Reading an interface, one mutation at a time: a minibinder against a WYL domain

The starting design is an 87-residue minibinder, three helices with a short strand between the first two. Its target is a WYL domain-containing protein from Helicobacter. Nothing here was tested at the bench: the structures and the effects on binding are all model predictions.

Target sequence: MLDERENPKDTPKILIKNHHIESPASIEHIFLQLKQASCHYQTIKFTYEEKKREANPYALTHHNGIWYLLAEEKGILKYFTLSKISCLNVLQGFKPSEKIIDAINQSLTAWISQNPILVRLCISNEAREYIFRKNFLIKYKIIEESQRDFIVECHFSYEGEVLNLAKCFLPFIRILSPQSLQEKLERELRDYLNLRDKG
Starting design: SDEALRKLYRKALRLVRKAMKRQRKKNGGSKGEIAVEEWLSIGESLFQDYLSYLRSQGENLSPEEIQQVKRLAYSLRLSAIHDVINQ

Predicted complex (target, then binder):
């Protein structure tokens, strides 16, 4: 389990997208302002990719080590990368769209977890190239390899991130640890399958 | 089956790419923008496709099970959006 710490030079290649994802301190100030504005539905003004933007924020989301702001302007929705946001000012409130709120609540709650989760995943070799080429995992260690699958160890920000990844790639990803997450995944899948019993 | 979810994810990627391309044409190339109506429509399309697939397999789904199908579909939309904007 801890071979990577004992033999770092012998570890499999680790894919790291950028240092900014691993060090939230560089965006912590903006993160807190955006969290507040998203929770209280306050319009924001900011600079993004050298352009001034004014938008209505709805949620912060996290995917593969990158934080995004989900915000809307005049019927156009955009996932803004937090690291590219500067000159942020929180303005007056706006009336949120119930359709957008409902769709977000149906899929994902984007609040940050301060307690990262160390996870071991068993991934089918059938999905190996697709998962790694598309950067679905960052900052991982390959623990074991076999003819059919491989085991990686990586960190996630919250349980939903792990469960969403596993659900996205069913059945090619299994959660080996924490066992409680695999049990939760299995319960969700059983509940999903048992939908047919309730007609 | 497992194949059904992979097919659904590929559909999610196609729909997201098309919606973002349409928006870029209107907005002069801003990556990652999508009309709210299209974003909602993509989620509904993925949900209905997977729901329809399950019913074709003989499933008779409760309201709670239908809700879980929707959550799965919407999670695929989110993953597809992040994958497209990270390309």
């Amino acid at each position: 389990m801890l071979d990577e710490r004992e033999n770092p030079k012998d570890t499999p290649k680790i894919l790291i997208k950028n240092h900014h994802i691993e060090s939230p301190a560089s965006i912590e100030h903006i993160f807190l302002q955006l969290k507040q504005a998203s929770c209280h539905y306050q319009t924001i003004k900011f600079t993004y990719e050298e352009k001034k933007r004014e938008a209505n924020p709805y949620a912060l989301t996290h995917h593969n080590g990158i934080w995004y702001l989900l915000a809307e302007e005049k019927g156009i929705l955009k996932y803004f990368t937090l690291s590219k946001i500067s000159c942020l000012n929180v303005l007056q409130g706006f009336k949120p769209s119930e359709k957008i709120i409902d769709a977000i609540n149906q899929s994902l709650t984007a609040w940050i977890s301060q307690n990262p989760i160390l996870v071991r995943l068993c991934i089918s070799n059938e999905a190996r190239e697709y998962i790694f080429r598309k950067n679905f995992l960052i900052k991982y260690k390959i623990i074991e390899e076999s003819q059919r699958d491989f085991i990686v160890e990586c960190h996630f920000s919250y349980e939903g991130e792990v469960l969403n990844l596993a659900k996205c790639f069913l059945p090619f990803i299994r959660i080996l640890s924490p066992q409680s997450l695999q049990e939760k995944l299995e319960r969700e899948l059983r509940d999903y399958l048992n939908l047919r019993d309730k007609g | 089956s497992d194949e059904a979810l992979r097919k659904l994810y590929r559909k999610a990627l196609r729909l997201v790419r098309k919606a973002m391309k349409r928006q870029r044409k209107k907005n002069g190339g801003s990556k990652g923008e999508i009309a709210v109506e299209e974003w909602l429509s993509i989620g509904e399309s993925l949900f209905q496709d997977y729901l329809s697939y399950l019913r074709s397999q003989g499933e008779n789904l409760s309201p709670e099970e239908i809700q879980q199908v929707k959550r799965l579909a919407y999670s695929l939309r989110l993953s597809a959006i992040h994958d497209v904007i990270n390309q």

In the modelled complex, the binder lies across a group of target strands and a neighboring target helix. Its own short strand runs beside the target's L77, where I34 pairs backbone to backbone, and E33 forms a salt bridge with the target's R53. From helix 2, W39 reaches into a greasy patch made by the target's L70, L77, I100 and A103, while L40 covers K99. Helix 3 lies along both regions: K70 and Y74 meet the target helix around Q106, and L78, I81, H82 and I85 meet the target's H63, Y68 and Y79. Each candidate below changes the parent sequence, meaning the best design so far. Try to guess each result before reading the answer.

Q: The first candidate carries R71L and S79L, both on helix 3. R71 only grazes the target's Q106, and S79 only grazes H63. What happens when both become leucine?

A: The candidate comes out far behind in the prediction, so the parent sequence stays as it is. The model finds no placement it trusts, which leaves no new contacts to read. A likely reason is that two polar side chains, one of them charged, give way to greasy ones at the edge of the contact. The pair can't be separated here.

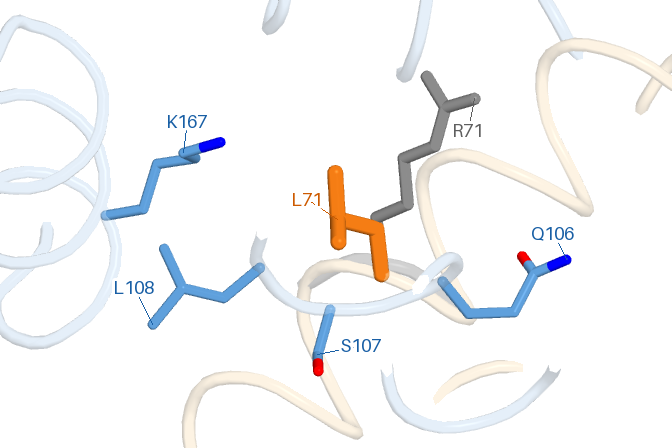
Close-up of R71L laid onto the earlier design's pose, with the old side chain in gray, the new one in orange and the target's Q106, S107, L108 and K167 in blue. Here and below, any dashes link polar atoms that lie close in one sampled model; the text counts only contacts that most of the models share.

Q: Next come I34F, in the binder's strand, and L40G, on helix 2. I34 pairs with the backbone of the target's L77, and L40 rests on K99. Can the interface take a bulkier residue at one point and a bare one at the other?

A: Together the mutations are predicted to impair binding, and the parent sequence is kept. Again there is no trustworthy placement. Glycine has no side chain to cover K99, which may explain part of the loss, but the larger F34 could be to blame as well.

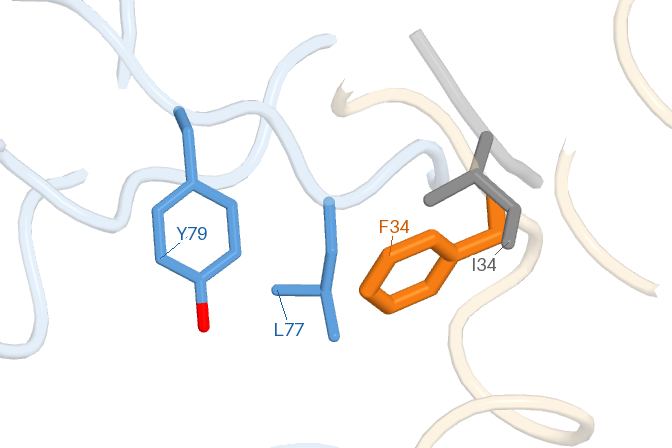
Close-up of I34F, with the target's L77 and Y79.

Q: This candidate combines L72V and H82L on helix 3. L72 has no steady contact with the target. H82 hydrogen-bonds to the target's H63 and also lies against H63 and Y68. Is it worth giving up that hydrogen bond for a greasy side chain?

A: The candidate comes out ahead in the prediction, and both mutations join the parent sequence. L82 now lies against the target's H63, Y68 and Y79. The binder shifts a little, and R71 comes to rest on T109. Leucine's greasy surface probably suits the two tyrosine rings, though L72V came along and its share is unknown.

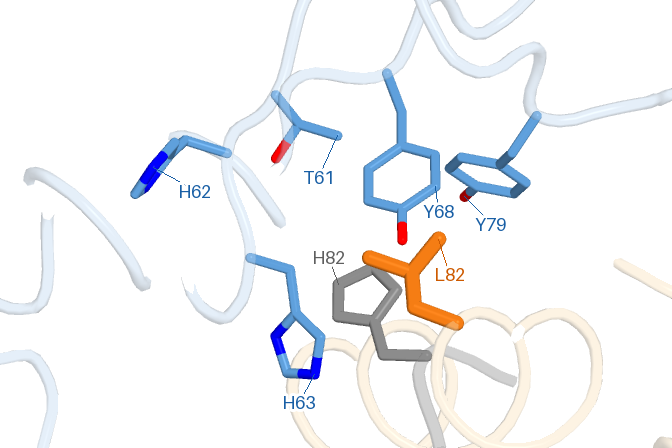
Close-up of H82L, with the target's T61, H62, H63, Y68 and Y79.

Q: Now S41A on helix 2, E59Y in a loop and V84I on helix 3 are tried together. None of the three old residues steadily touches the target. Can such mutations matter?

A: They are predicted to impair binding, and the parent sequence does not change. The new residues don't touch the target either, but the pose moves. Q67 gains a hydrogen bond to the target's Q106 and R77 gains one to S107, while K31 loses its backbone hydrogen bond to K78. That loss may count, but the contacts don't settle the matter.

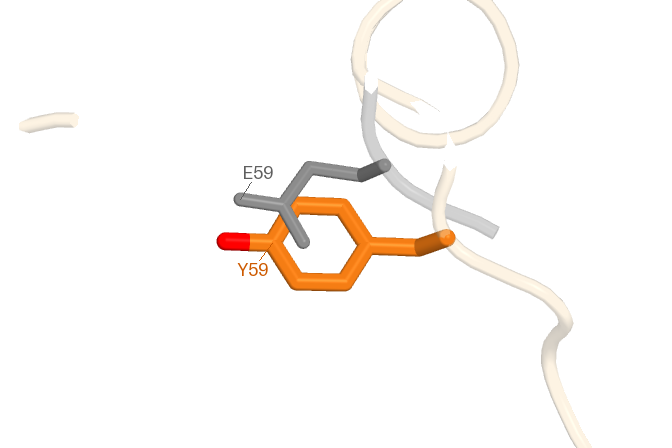
Close-up of E59Y, where no target residue is close enough to be drawn.

Q: Three neighbors on helix 3 change at once: R71M, L82S and D83S. R71 lies against the target's T109 and A110, L82 against H63, Y68 and Y79, and D83 hydrogen-bonds to H63. How much can this stretch lose?

A: The candidate falls far behind in the prediction, and the parent sequence stands. The model offers no reliable pose. The set removes two charges and a greasy side chain that were all in contact, a plausible cause, but no single mutation can be blamed.

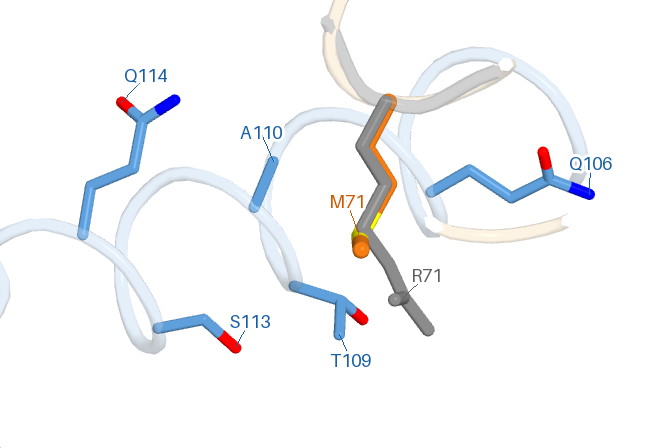
Close-up of R71M, with the target's Q106, T109, A110, S113 and Q114.

Q: K70E is tried alone. K70, on helix 3, lies against the target's Q106. Does the sign of the charge matter here?

A: It seems to, since K70E is predicted to impair binding and is not kept. E70 still lies against Q106, so the listed contact doesn't explain the loss. The reversal from positive to negative charge is the likelier reason.

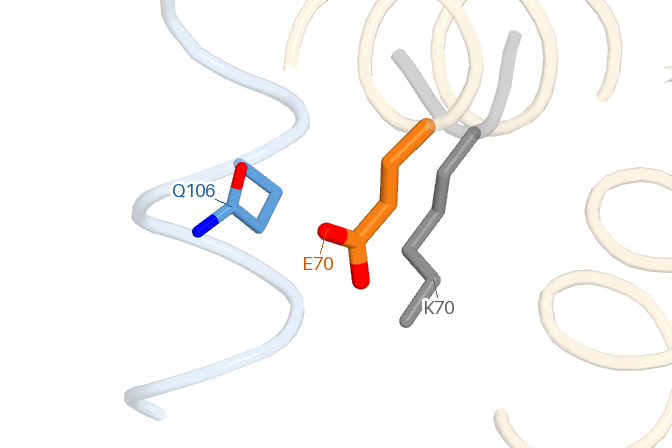
Close-up of K70E, with the target's Q106.

Q: R71L returns, this time with D83Q. R71 lies against the target's T109 and A110, and D83 hydrogen-bonds to H63. Will the new pairing work?

A: It comes out far behind in the prediction, and the parent sequence is unchanged. L71 does find the target's A110 and Q114, but Q83 makes no steady contact, the pose shifts and Y74 leaves A103. Both mutations remove a charge, which may be part of the cost. Their shares can't be told apart.

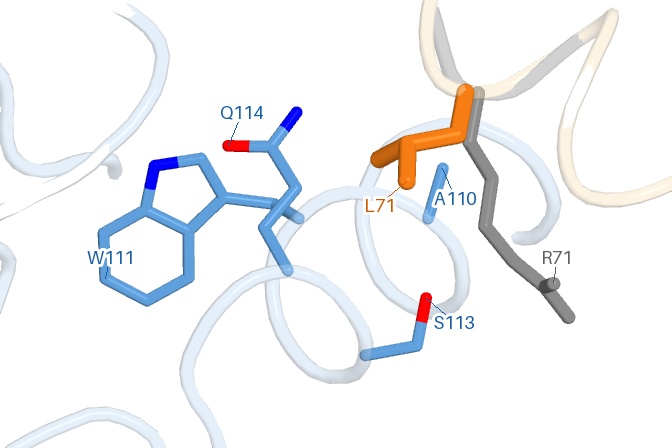
Close-up of R71L, with the old binder laid onto the new pose and the target's A110, W111, S113 and Q114.

Q: L82N is tried by itself. The leucine, now part of the parent sequence, lies against the target's H63, Y68 and Y79. Could a polar side chain do as well?

A: The model says no: L82N is predicted to impair binding, and L82 stays. N82 gains a hydrogen bond to Y68, but the packing on H63 and Y79 is gone. Elsewhere W39 loses I100, R71 loses T109 and Y74 loses A103. Asparagine is smaller and more polar than leucine, so it probably covers the tyrosines less well.

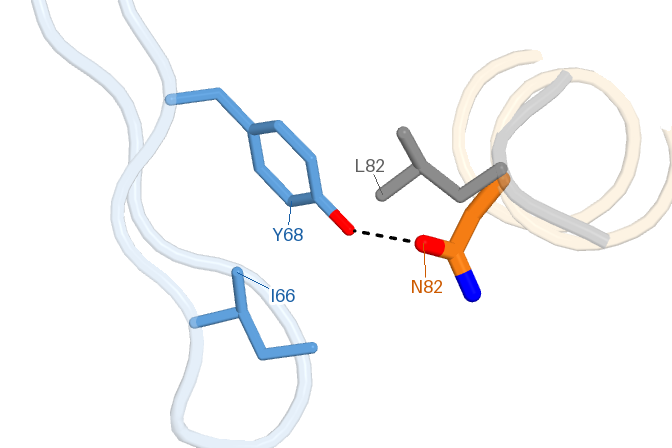
Close-up of L82N, with the old binder laid onto the new pose and the target's I66 and Y68.

Q: Here N27T on helix 1 joins W39F and D49E on helix 2. N27 just brushes the target's I76 and D49 has no steady contact, while W39 fills the patch of L70, L77, I100, A103 and I104. Is one aromatic ring as good as another?

A: This candidate lands far behind in the prediction, and the parent sequence is kept. No placement is trustworthy. Phenylalanine is smaller than tryptophan and may leave the patch partly uncovered, though the trio doesn't isolate it.

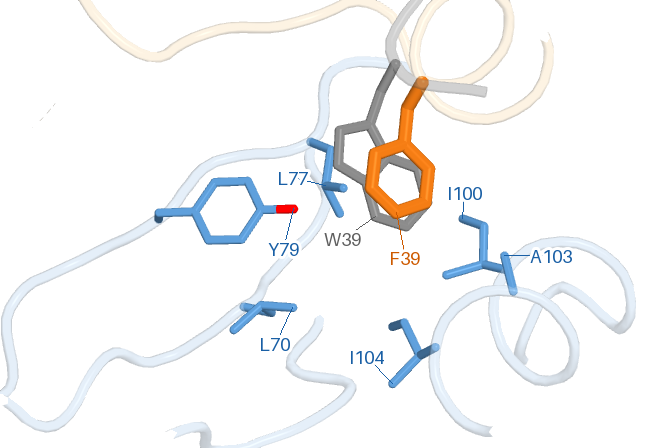
Close-up of W39F, with the target's L70, L77, Y79, I100, A103 and I104.

Q: W39F appears again, now with L13K on helix 1 and E38D on helix 2. L13 and E38 have no steady target contact, and W39 has the same broad patch as before. Does the different company change the result?

A: The candidate is still predicted to impair binding, and none of it is carried forward. This time the new contacts can be read: F39 keeps only the target's L77 and A103, and R71 loses T109. The smaller ring is again the likely reason, with the other two mutations not ruled out.

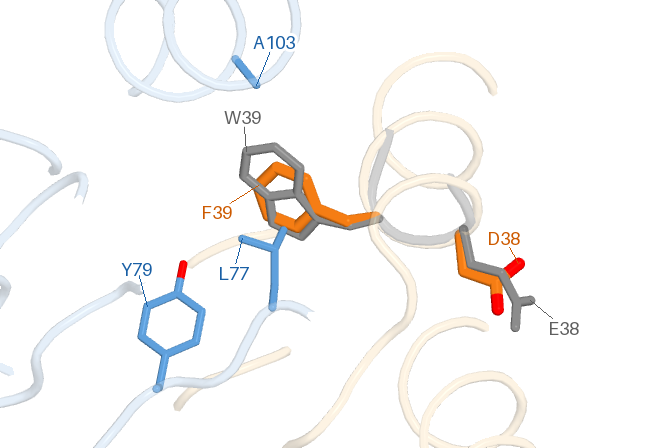
Close-up of W39F and E38D, with the old binder laid onto the new pose and the target's L77, Y79 and A103.

Q: N27T and E59Y both return, joined by G43A on helix 2. N27 brushes the target's I76, and G43 and E59 have no steady target contact. What can three such quiet positions do?

A: Together they come out ahead in the prediction, and all three enter the parent sequence. T27 still only brushes I76, and A43 and Y59 touch nothing steadily. S30 gains a hydrogen bond to the target's K78 and Q67 gains one to Q106, while R71 loses T109. The added polar contacts may help, but the contacts don't show which mutation matters.

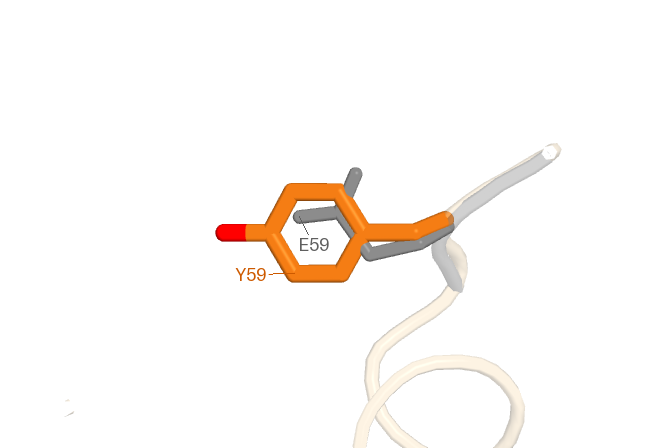
Close-up of E59Y, with the old binder laid onto the new pose and no target residue close enough to be drawn.

Q: S75W puts a very large side chain on helix 3, where S75 only skims the target's S107. Does reaching further help?

A: S75W is predicted to impair binding, and S75 stays. W75 does lie against the target's W111, so a new aromatic contact isn't enough. Its bulk may be hard to fit where a small serine sat.

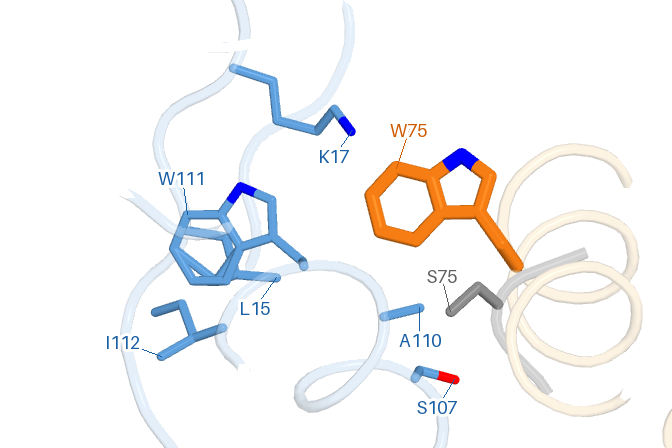
Close-up of S75W, with the target's L15, K17, S107, A110, W111 and I112.

Q: Y9H on helix 1 is paired with I34L in the strand. Y9 has no steady target contact, and I34 pairs with the backbone of the target's L77. Will the strand notice?

A: Hardly: the candidate comes out level with the parent sequence, which is kept. H9 touches nothing steadily, and L34 keeps the backbone pairing. The side chain of S75 gains a hydrogen bond to the backbone of the target's L108, while D83 loses its bond to H63. Leucine and isoleucine are alike in size and greasiness, which probably explains the small effect at 34.

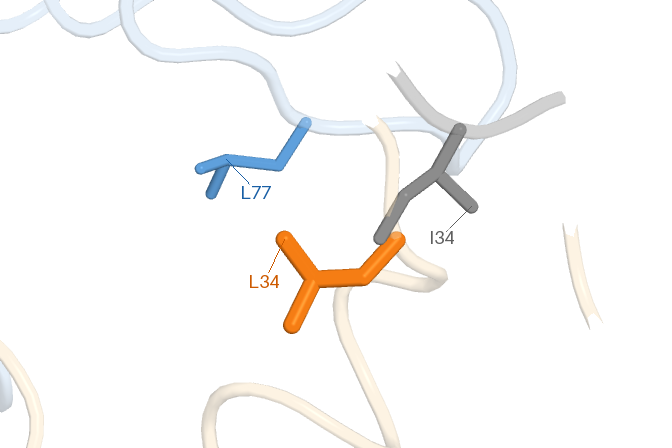
Close-up of I34L, with the target's L77.

Q: L40Q on helix 2 is combined with K70R and L76N on helix 3. L40 rests on the target's K99, K70 lies against Q106, and L76 has no steady contact. Can polar residues take over?

A: The set is predicted to impair binding by a large margin, and the parent sequence stays. Q40 still covers K99 and its side chain even hydrogen-bonds to the K99 backbone, but R70 only grazes Q106 and W39 loses I104. R71 regains T109, and R77 gains a hydrogen bond to S107. Turning two leucines polar is a possible cause, though the three mutations can't be separated.

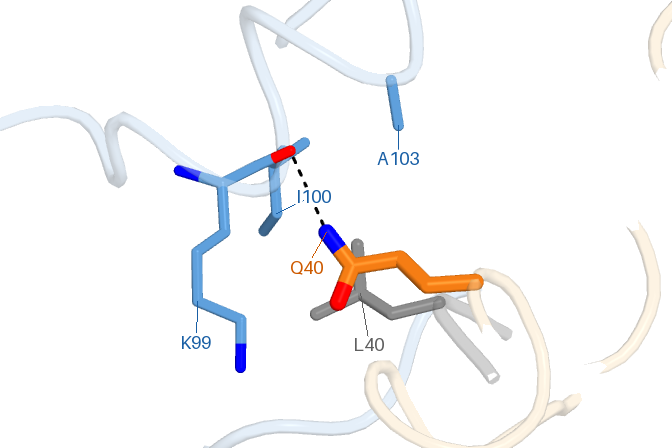
Close-up of L40Q, with the target's K99, I100 and A103.

Q: M20F is tried alone on helix 1. M20 has no steady contact with the target. Can a larger, aromatic residue matter there?

A: It can, according to the model: M20F comes out ahead in the prediction and is carried forward. F20 doesn't touch the target either, so the contacts don't explain the gain. An effect inside the binder itself is possible, but that is a guess.

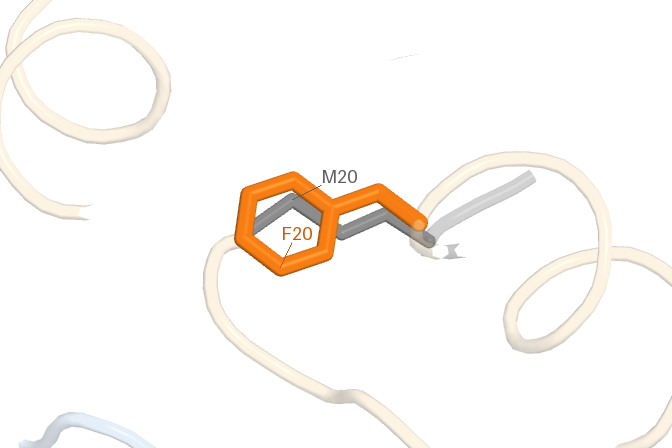
Close-up of M20F, where no target residue is close enough to be drawn.

That candidate is the overall best, predicted to be far ahead of the starting design. It carries M20F, N27T, G43A, E59Y, L72V and H82L.

Final design: SDEALRKLYRKALRLVRKAFKRQRKKTGGSKGEIAVEEWLSIAESLFQDYLSYLRSQGYNLSPEEIQQVKRVAYSLRLSAILDVINQ

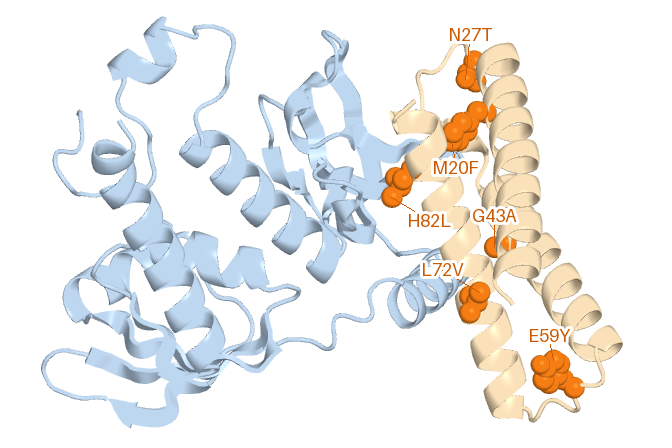
The whole final complex, with the target in pale blue, the binder in pale orange and the side chains that differ from the start as orange spheres.

What does this target want from a binder? The predictions favor a large aromatic side chain at 39, filling the patch around the target's L77, I100 and A103; both candidates with the smaller phenylalanine fall behind, though never on its own. They favor a greasy residue at 82 against Y68 and Y79, where asparagine alone does worse. At 34, isoleucine and leucine look interchangeable, while phenylalanine appears only in a losing pair. At 40, leucine over K99 is the safer choice, since glycine and glutamine both come in losing sets. A positive charge suits 70, where glutamate alone is worse, and lysine is so far better supported than arginine. Keeping R71 and D83 also looks wise, with the doubt that their replacements were always tested in company. S75 should stay small.

What to avoid, then, is polar residues facing the tyrosines, a reversed charge at 70 and extra bulk at 75. Finally, positions that never touch the target still deserve attention: M20F is predicted to help without a single new contact, and E59Y sits in one losing set and one winning set, so its worth depends on its company or is simply not yet known.